User: What surface does this minibinder cover on its target, a SnoaL-like polyketide cyclase from Bacteroidota?

Target: MKKIIYIYLTCFLLVACKVQNVNKDIENIEQNNKILPTLDISSVDKLFDKWDKAWSEGQYELIPSCVTNNYIRHDIEGDRIISRDDYSKEIMQIRNALPDIQFLIHDRSIEADRVWIRYTLKYSDPKTGKMINQKGMQVYRIEQNKLAETWLVLQEAGTEWPEVTK

Starting binder: SEEEIIKEMLKFLKEFRNELNNIMDEIFEYFKKKAKEYEEAGDQEKAEENIQLFEIFHRLYRDVIRELRKAQQLLEEELEELEE

Backbone model:
């Protein structure tokens, strides 16, 4: 019972804290509006072709041409900056652990300096051998034709899009 | 029983995460669409505003999901102790 009471108090405090942070962020939007560069569609297509080969085919030599030297990632674990060399190692480690991993992009859209993708992460569970799907959404900020920053929404194992769309 | 109460809390957390995921799907599509519409209209300032709003909701979503997963883990540990 003591742990359950702490869980309720923690959830209540987190909601209150997050509302306060949202108000602060809204104020920052008004101060930080800027004119965004327009992305070249052909350059984005070529960038993501290389990115797909790096992830799907293990062509790690392509990674330095795909990401900035200090790549910013916003995911469930929080915010981090990773060098492109360290991120290359991270990709290799993921593929070593999950050699059949696939990133199946269903939809890609370019708006301002952002690229928005909707995708499925598919791989074999190393413990059971069962194929796992996870729903993913991701936004990339592009800087000088490289991935500079990303906001990742990867949902839990077993999540699927209602239908495969093109 | 204490076990039944914990199981109901776990069910609540799962349902809440599912609803947050559904809302996040809609938020992603909404702000993507709005950013595209404003860029096509030549209004880069409003396109940027909608992109930044997505980034705010993304931060809210991930932080709430992370805490819900922590709560789930604690409840699962408590349930395991009670079933032993």
């Amino acid at each position: 019972m003591k742990k359950i009471i702490y869980i309720y108090l923690t959830c209540f405090l987190l909601v209150a804290c997050k509302v306060q942070n949202v108000n602060k962020d809204i104020e920052n939007i008004e101060q930080n509006n800027k004119i965004l560069p327009t992305l070249d569609i052909s350059s984005v297509d070529k960038l993501f072709d290389k990115w797909d080969k790096a992830w799907s085919e293990g062509q790690y030599e392509l990674i330095p041409s795909c990401v900035t030297n200090n790549y910013i990632r916003h995911d469930i674990e929080g915010d981090r900056i990773i060098s492109r060399d360290d991120y290359s190692k991270e990709i290799m480690q993921i593929r070593n652990a999950l050699p059949d991993i696939q990133f199946l992009i269903h939809d890609r859209s370019i708006e301002a300096d952002r690229v928005w993708i909707r995708y499925t992460l598919k791989y074999s569970d190393p413990k059971t051998g069962k194929m796992i799907n996870q729903k993913g959404m991701q936004v990339y900020r592009i800087e000088q034709n490289k991935l500079a920053e990303t906001w990742l929404v990867l949902q839990e194992a077993g999540t699927e899009w209602p239908e495969v769309t093109k | 029983s204490e076990e039944e109460i914990i199981k109901e809390m776990l069910k609540f957390l799962k349902e809440f995460r599912n609803e947050l995921n559904n809302i996040m799907d809609e938020i992603f599509e909404y702000f993507k669409k709005k950013a595209k519409e404003y860029e096509e209209a030549g209004d880069q300032e409003k396109a940027e505003e909608n992109i930044q709003l997505f980034e705010i909701f993304h931060r809210l979503y991930r932080d709430v999901i992370r805490e819900l997963r922590k709560a789930q883990q604690l409840l699962e540990e408590e349930l395991e102790e009670l079933e032993e």

Advisor: Its two helices lie across the target's strands, including Trp116, Met137, Val139 and Trp151, and extend over nearby loops and the N-terminal helical region. All structures and binding outcomes here are computed, not measured.

User: What does F28V+R66M do to the binder?

Advisor: The pair is predicted to be very harmful, leaving no reliable model of the complex. The binder's Phe28 rests against the target's Trp116, Met137 and Val139, while its Arg66 only grazes a loop. Valine probably underfills that hydrophobic patch, though the edits aren't tested separately.

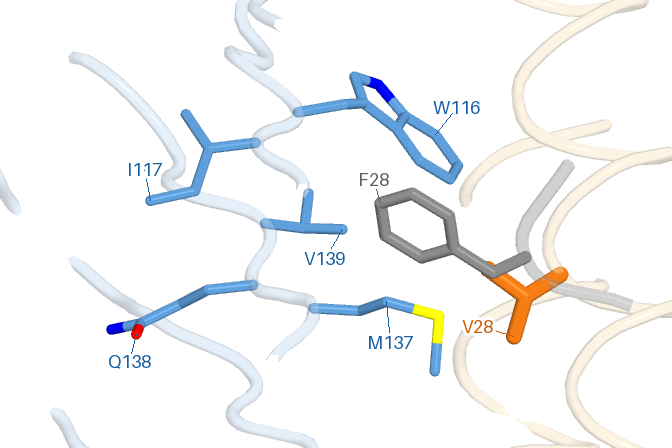
F28V overlaid on the parent pose near target Trp116, Met137 and Val139, with the old side chain gray, the new one orange and target residues blue. Here and below, any dashes link polar atoms that lie close in one sampled model; the text counts only contacts that most of the models share.

User: What about F31Y+E48Q+R62F?

Advisor: This candidate is predicted to bind far more weakly, and its placement is uncertain. The binder's Phe31 skims target Trp116, and its Glu48 touches target Leu36. Its Arg62 forms a salt bridge with target Asp79, which phenylalanine cannot replace, making that edit a plausible cause.

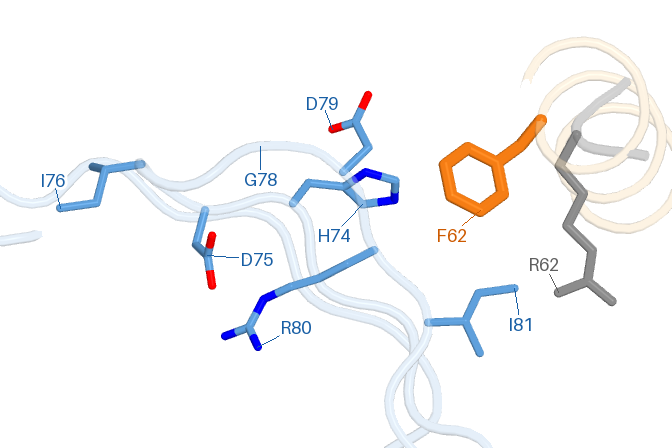
R62F beside target Asp75, Ile76, Gly78 and Asp79.

User: And F28M+I56N?

Advisor: Much weaker binding is predicted, with no dependable pose. Methionine lacks the flat ring that binder Phe28 presents to the strands. Asparagine puts a polar group where binder Ile56 meets the target's Val22, Asp25 and Ile29. Either could be costly.

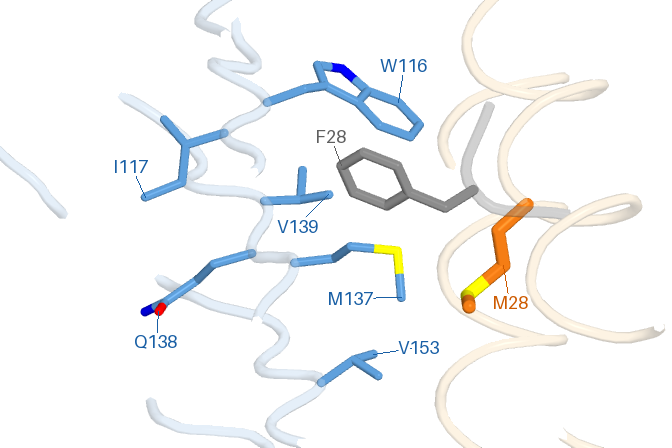
F28M overlaid on the parent pose near target Trp116, Met137 and Val139.

User: How does R66K+R69F fare?

Advisor: It is predicted to bind much more weakly, and the model cannot place it with confidence. Both binder arginines only brush the target near Ile76, so their contacts don't explain the drop.

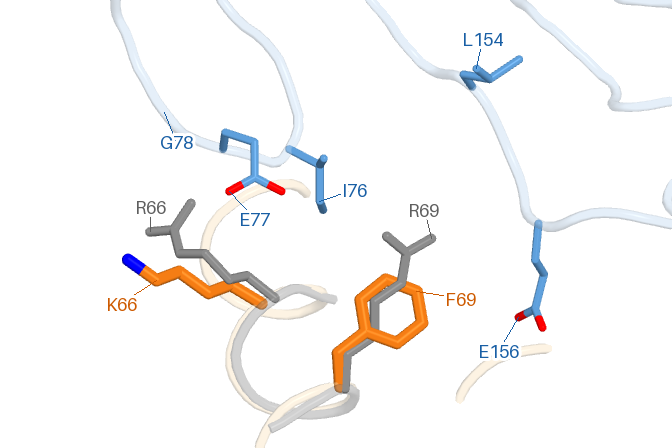
R66K and R69F overlaid on the parent pose near target Ile76, Glu77 and Glu156.

User: What happens with K36D+Q44K+I56R?

Advisor: These edits are predicted to be very harmful, and no clear binding mode emerges. Aspartate replaces binder Lys36 beside target Glu111, where it could be repelled, and arginine brings bulk and charge to the hydrophobic site of binder Ile56. The binder's Gln44 has little contact to lose.

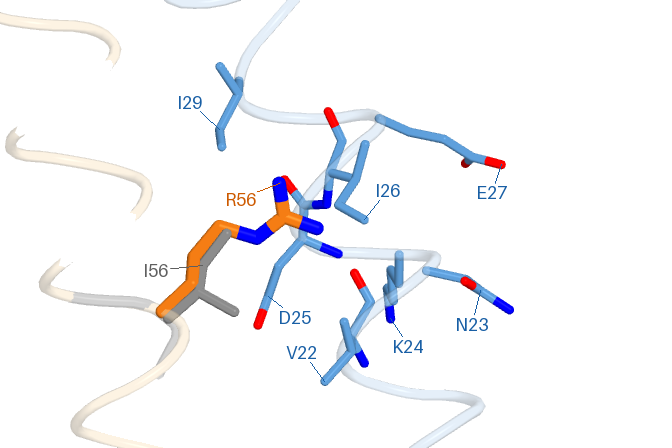
I56R overlaid on the parent pose near target Val22, Asp25 and Ile29.

User: What does Q44E+L75M do?

Advisor: The candidate is predicted to bind far more weakly. The binder's Glu44 grazes target Ile35 much as glutamine does, and its Met75 keeps leucine's contact with target Ile7. Such small changes don't account for the result.

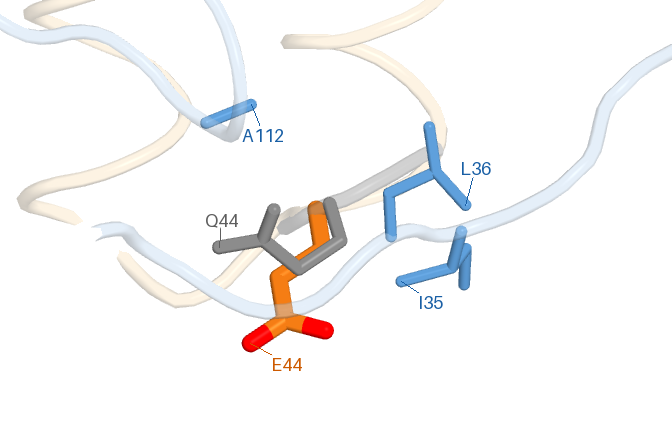
Q44E near target Ile35, Leu36 and Ala112.

User: And M9V+F28W+R62H?

Advisor: A large loss of binding is predicted, without a trustworthy pose. Valine shortens binder Met9, which reaches the target's Ile4 and Tyr8, and tryptophan may crowd the site of binder Phe28. Histidine, shorter than Arg62 and mostly neutral, probably gives up the salt bridge to target Asp79.

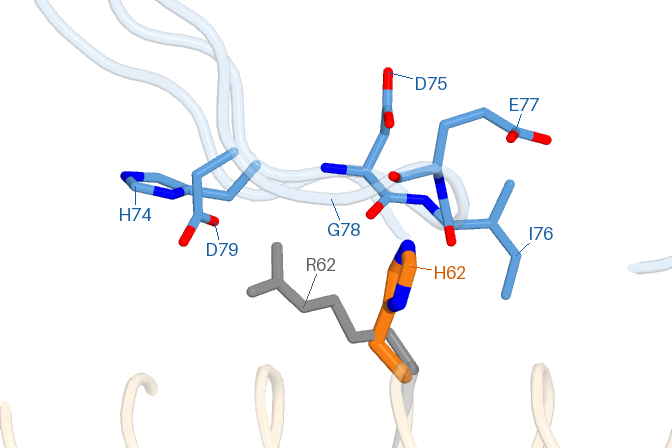
R62H overlaid on the parent pose near target Asp75, Ile76 and Asp79.

User: What about I51F+H58Y?

Advisor: This candidate is predicted to bind more tightly and becomes the parent sequence. Where binder Ile51 touches only target Arg114, phenylalanine also reaches Trp116, Val139 and Trp151. The binder's Tyr58 keeps histidine's contacts with target His74 and Trp151 and its hydrogen bond to the Leu152 backbone. It adds bonds to the backbone of target His74 and Asp75, plus packing against Leu152 and Val153.

The pose shifts, and binder Met9 leaves the target's N-terminal helix. The larger rings seem to fill the strand surface better, though neither can be credited alone.

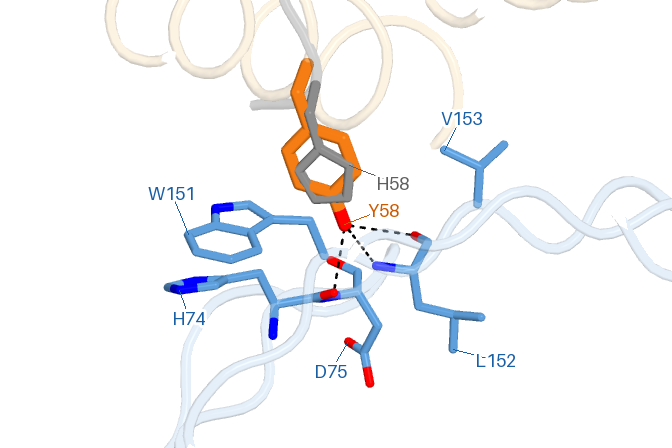
H58Y near target His74, Asp75, Trp151 and Leu152, with the old binder overlaid on the new pose.

User: How does F28Y+F51M+R59K compare with that parent sequence?

Advisor: It is predicted to bind much more weakly, with no convincing pose. Tyrosine adds a hydroxyl to binder Phe28, and lysine replaces Arg59, which now makes little contact. Methionine removes the binder's Phe51 ring from between the target's Trp116 and Trp151, a possible source of the loss.

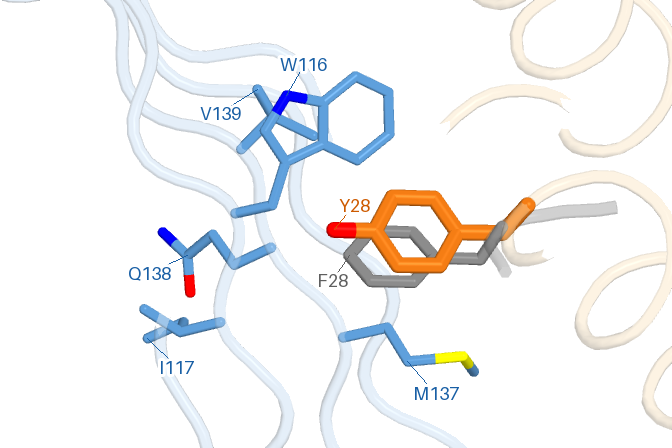
F28Y overlaid on the parent pose near target Trp116, Ile117 and Met137.

User: And D25N+F28L+F51L?

Advisor: The combination is predicted to be very harmful, and the complex cannot be modelled reliably. Asparagine removes the charge that pairs binder Asp25 with target Lys135. The leucines stay hydrophobic but probably cover less of the target's Trp116 and Val139 than the two rings do.

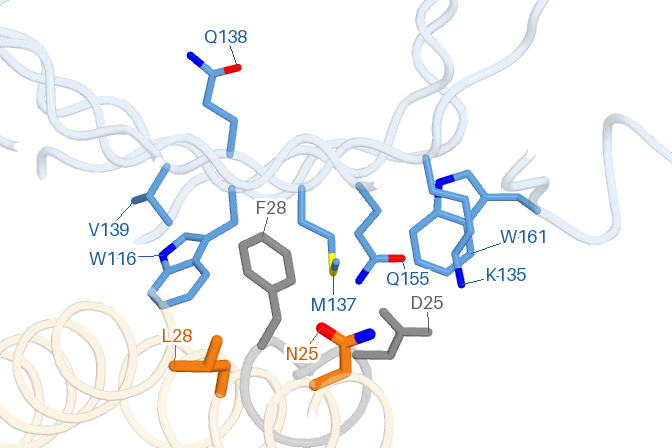
F28L and D25N overlaid on the parent pose near target Trp116, Lys135 and Met137.

User: What does K32Y+Q52M+R66Y do?

Advisor: Far weaker binding is predicted. The binder's Tyr32 still touches target Asp107 and Trp116 but loses lysine's salt bridge to Asp107. Its Tyr66 loses the hydrogen bond that Arg66 makes to the target's Ile76 backbone in this parent. Binder Met52 gains contact with target Ile29, but in the shifted pose the lost polar links apparently matter more.

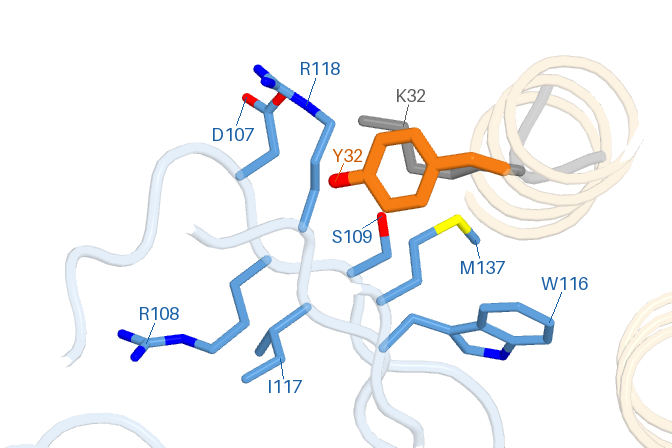
K32Y near target Asp107, Ser109 and Trp116.

User: What about N22G+D25E+E39A?

Advisor: Together they are predicted to be helpful, and this candidate becomes the parent sequence. The binder's Glu25 keeps aspartate's salt bridge to target Lys135 and its contact with Trp161, while trading a hydrogen bond to Gln155 for contact with Met137. Binder Ala39 largely withdraws from target Glu111, perhaps easing repulsion between two acids. Binder position 22 has no lasting contact either way.

The pose also shifts, bringing the binder's Ile5 and Phe12 against the target's Ile4 and Tyr8. Which edit drives the gain is unresolved.

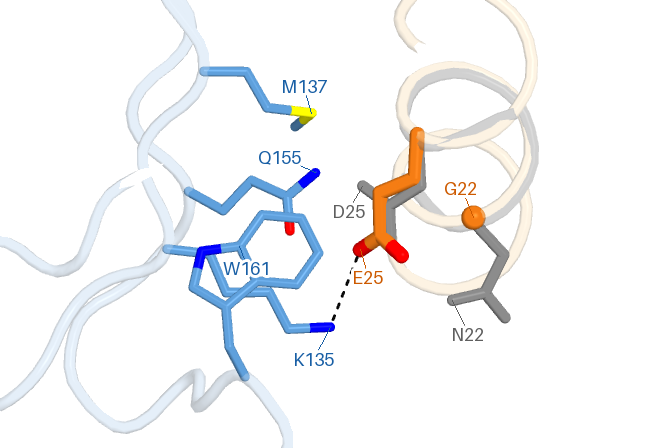
D25E and N22G with target Lys135, Met137, Gln155 and Trp161, the old binder overlaid on the new pose.

User: How does F28Y+I56V fare?

Advisor: The pair is predicted to be harmless but brings no gain, so the parent sequence stays. The binder's Tyr28 holds on to target Trp116 and Met137, loses Gln138 and Val139, and hydrogen-bonds to the Ile117 backbone. Binder Val56 loses isoleucine's contacts with the target's helix. Tyrosine's fit here suggests that F51M or R59K drives the earlier loss with F28Y, although the parents differ.

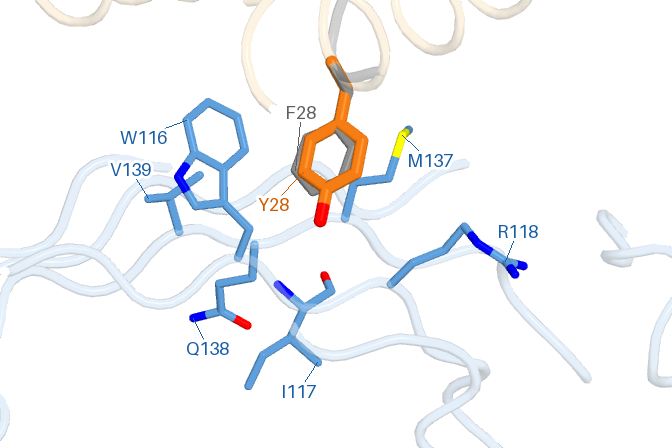
F28Y near target Trp116, Ile117 and Met137, with the old binder overlaid on the new pose.

User: And F31Y+E78G?

Advisor: These too are predicted to be harmless, with no clear gain, and aren't carried forward. The binder's Tyr31 lies against target Trp116 as phenylalanine does. Glycine removes the salt bridge from binder Glu78 to target Lys3, so that peripheral link appears dispensable.

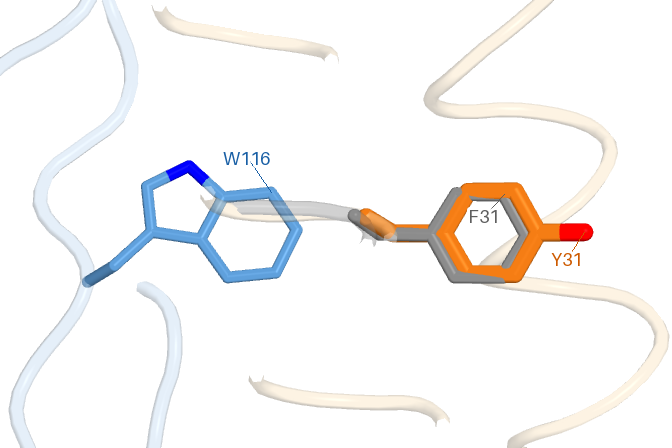
F31Y beside target Trp116.

User: What happens with R59M+E67F?

Advisor: The candidate is predicted to bind more weakly. Binder position 59 has no persistent contact before or after, and its Phe67 loses glutamate's contact with target Leu14. The pose shifts, breaking hydrogen bonds from the binder's Asn21 and Gln52 to the target's Glu156 and Glu30, so the cost may be indirect.

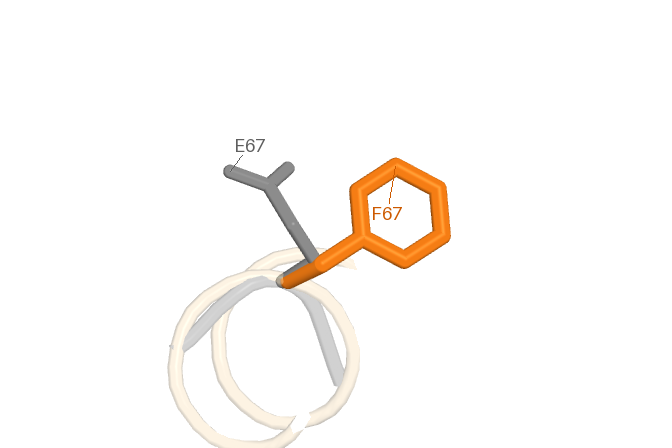
E67F with the old binder overlaid on the new pose and no target residue close enough to draw.

User: What about F28V+F54Y?

Advisor: It is predicted to bind far more weakly, in a different pose. The binder's Val28 keeps none of phenylalanine's contacts with the strands. Its Tyr54 still touches target Trp116 but leaves Val139 for Arg118 and Trp161, hydrogen-bonding to Arg118. Both candidates with Val28 fare poorly, which suggests that the position needs a larger side chain.

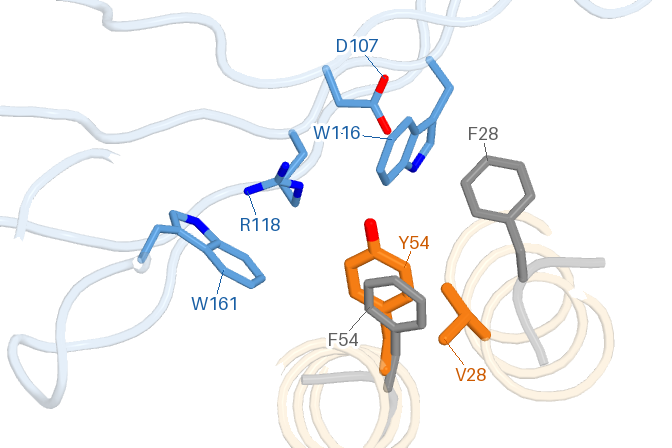
F54Y and F28V with target Trp116, Arg118 and Trp161, the old binder overlaid on the new pose.

User: And M9E+N21T+E49K?

Advisor: These edits are predicted to be harmful. The binder's Glu9 keeps methionine's contact with target Ile4 but loses Tyr8. Its Thr21 lacks asparagine's hydrogen bonds to target Gln155 and Glu156, and its Lys49 exchanges a hydrogen bond to target Gln31 for contact with Ile29. Those losses may add up.

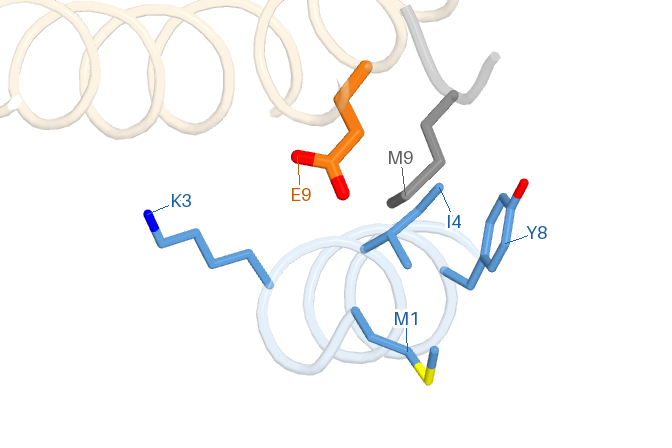
M9E near target Ile4 and Tyr8.

User: Which design comes out best overall?

Advisor: The parent sequence carrying N22G+D25E+E39A+I51F+H58Y. It is predicted to bind far more tightly than the start, with a confidently modelled interface.

Final binder: SEEEIIKEMLKFLKEFRNELNGIMEEIFEYFKKKAKEYAEAGDQEKAEENFQLFEIFYRLYRDVIRELRKAQQLLEEELEELEE

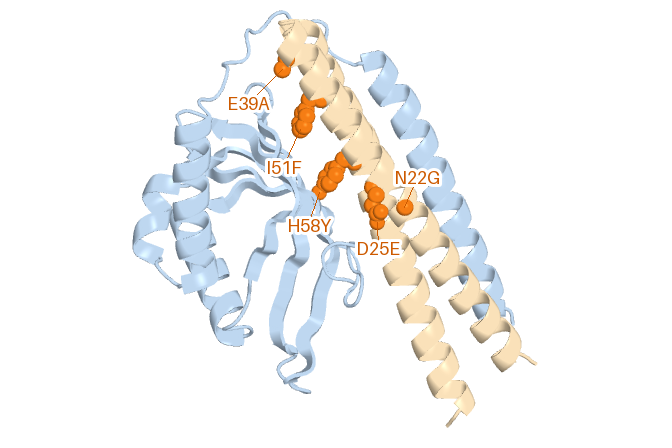
The final complex, with the target pale blue, the binder pale orange and side chains that differ from the start as orange spheres.

User: What does this target want from a binder?

Advisor: The predictions favor an aromatic core: binder Phe28, Phe51 and Phe54 over the target's Trp116 and Val139, and Tyr58 against its Trp151, bonding to nearby backbone. Tyrosine appears tolerated at binder positions 28 and 31.

Around that core, they favor matched charges, with binder Glu25, Lys32 and Arg62 facing target Lys135, Asp107 and Asp79 respectively. The binder's Asn21 and Arg66 supply hydrogen bonds to target loops, while hydrophobic side chains at its positions 9 and 56 suit the target's helices.

They disfavor giving up the rings at binder positions 28 and 51, placing polar residues at 56, or removing those three salt bridges. Every candidate combines edits, so each single-position preference remains an inference.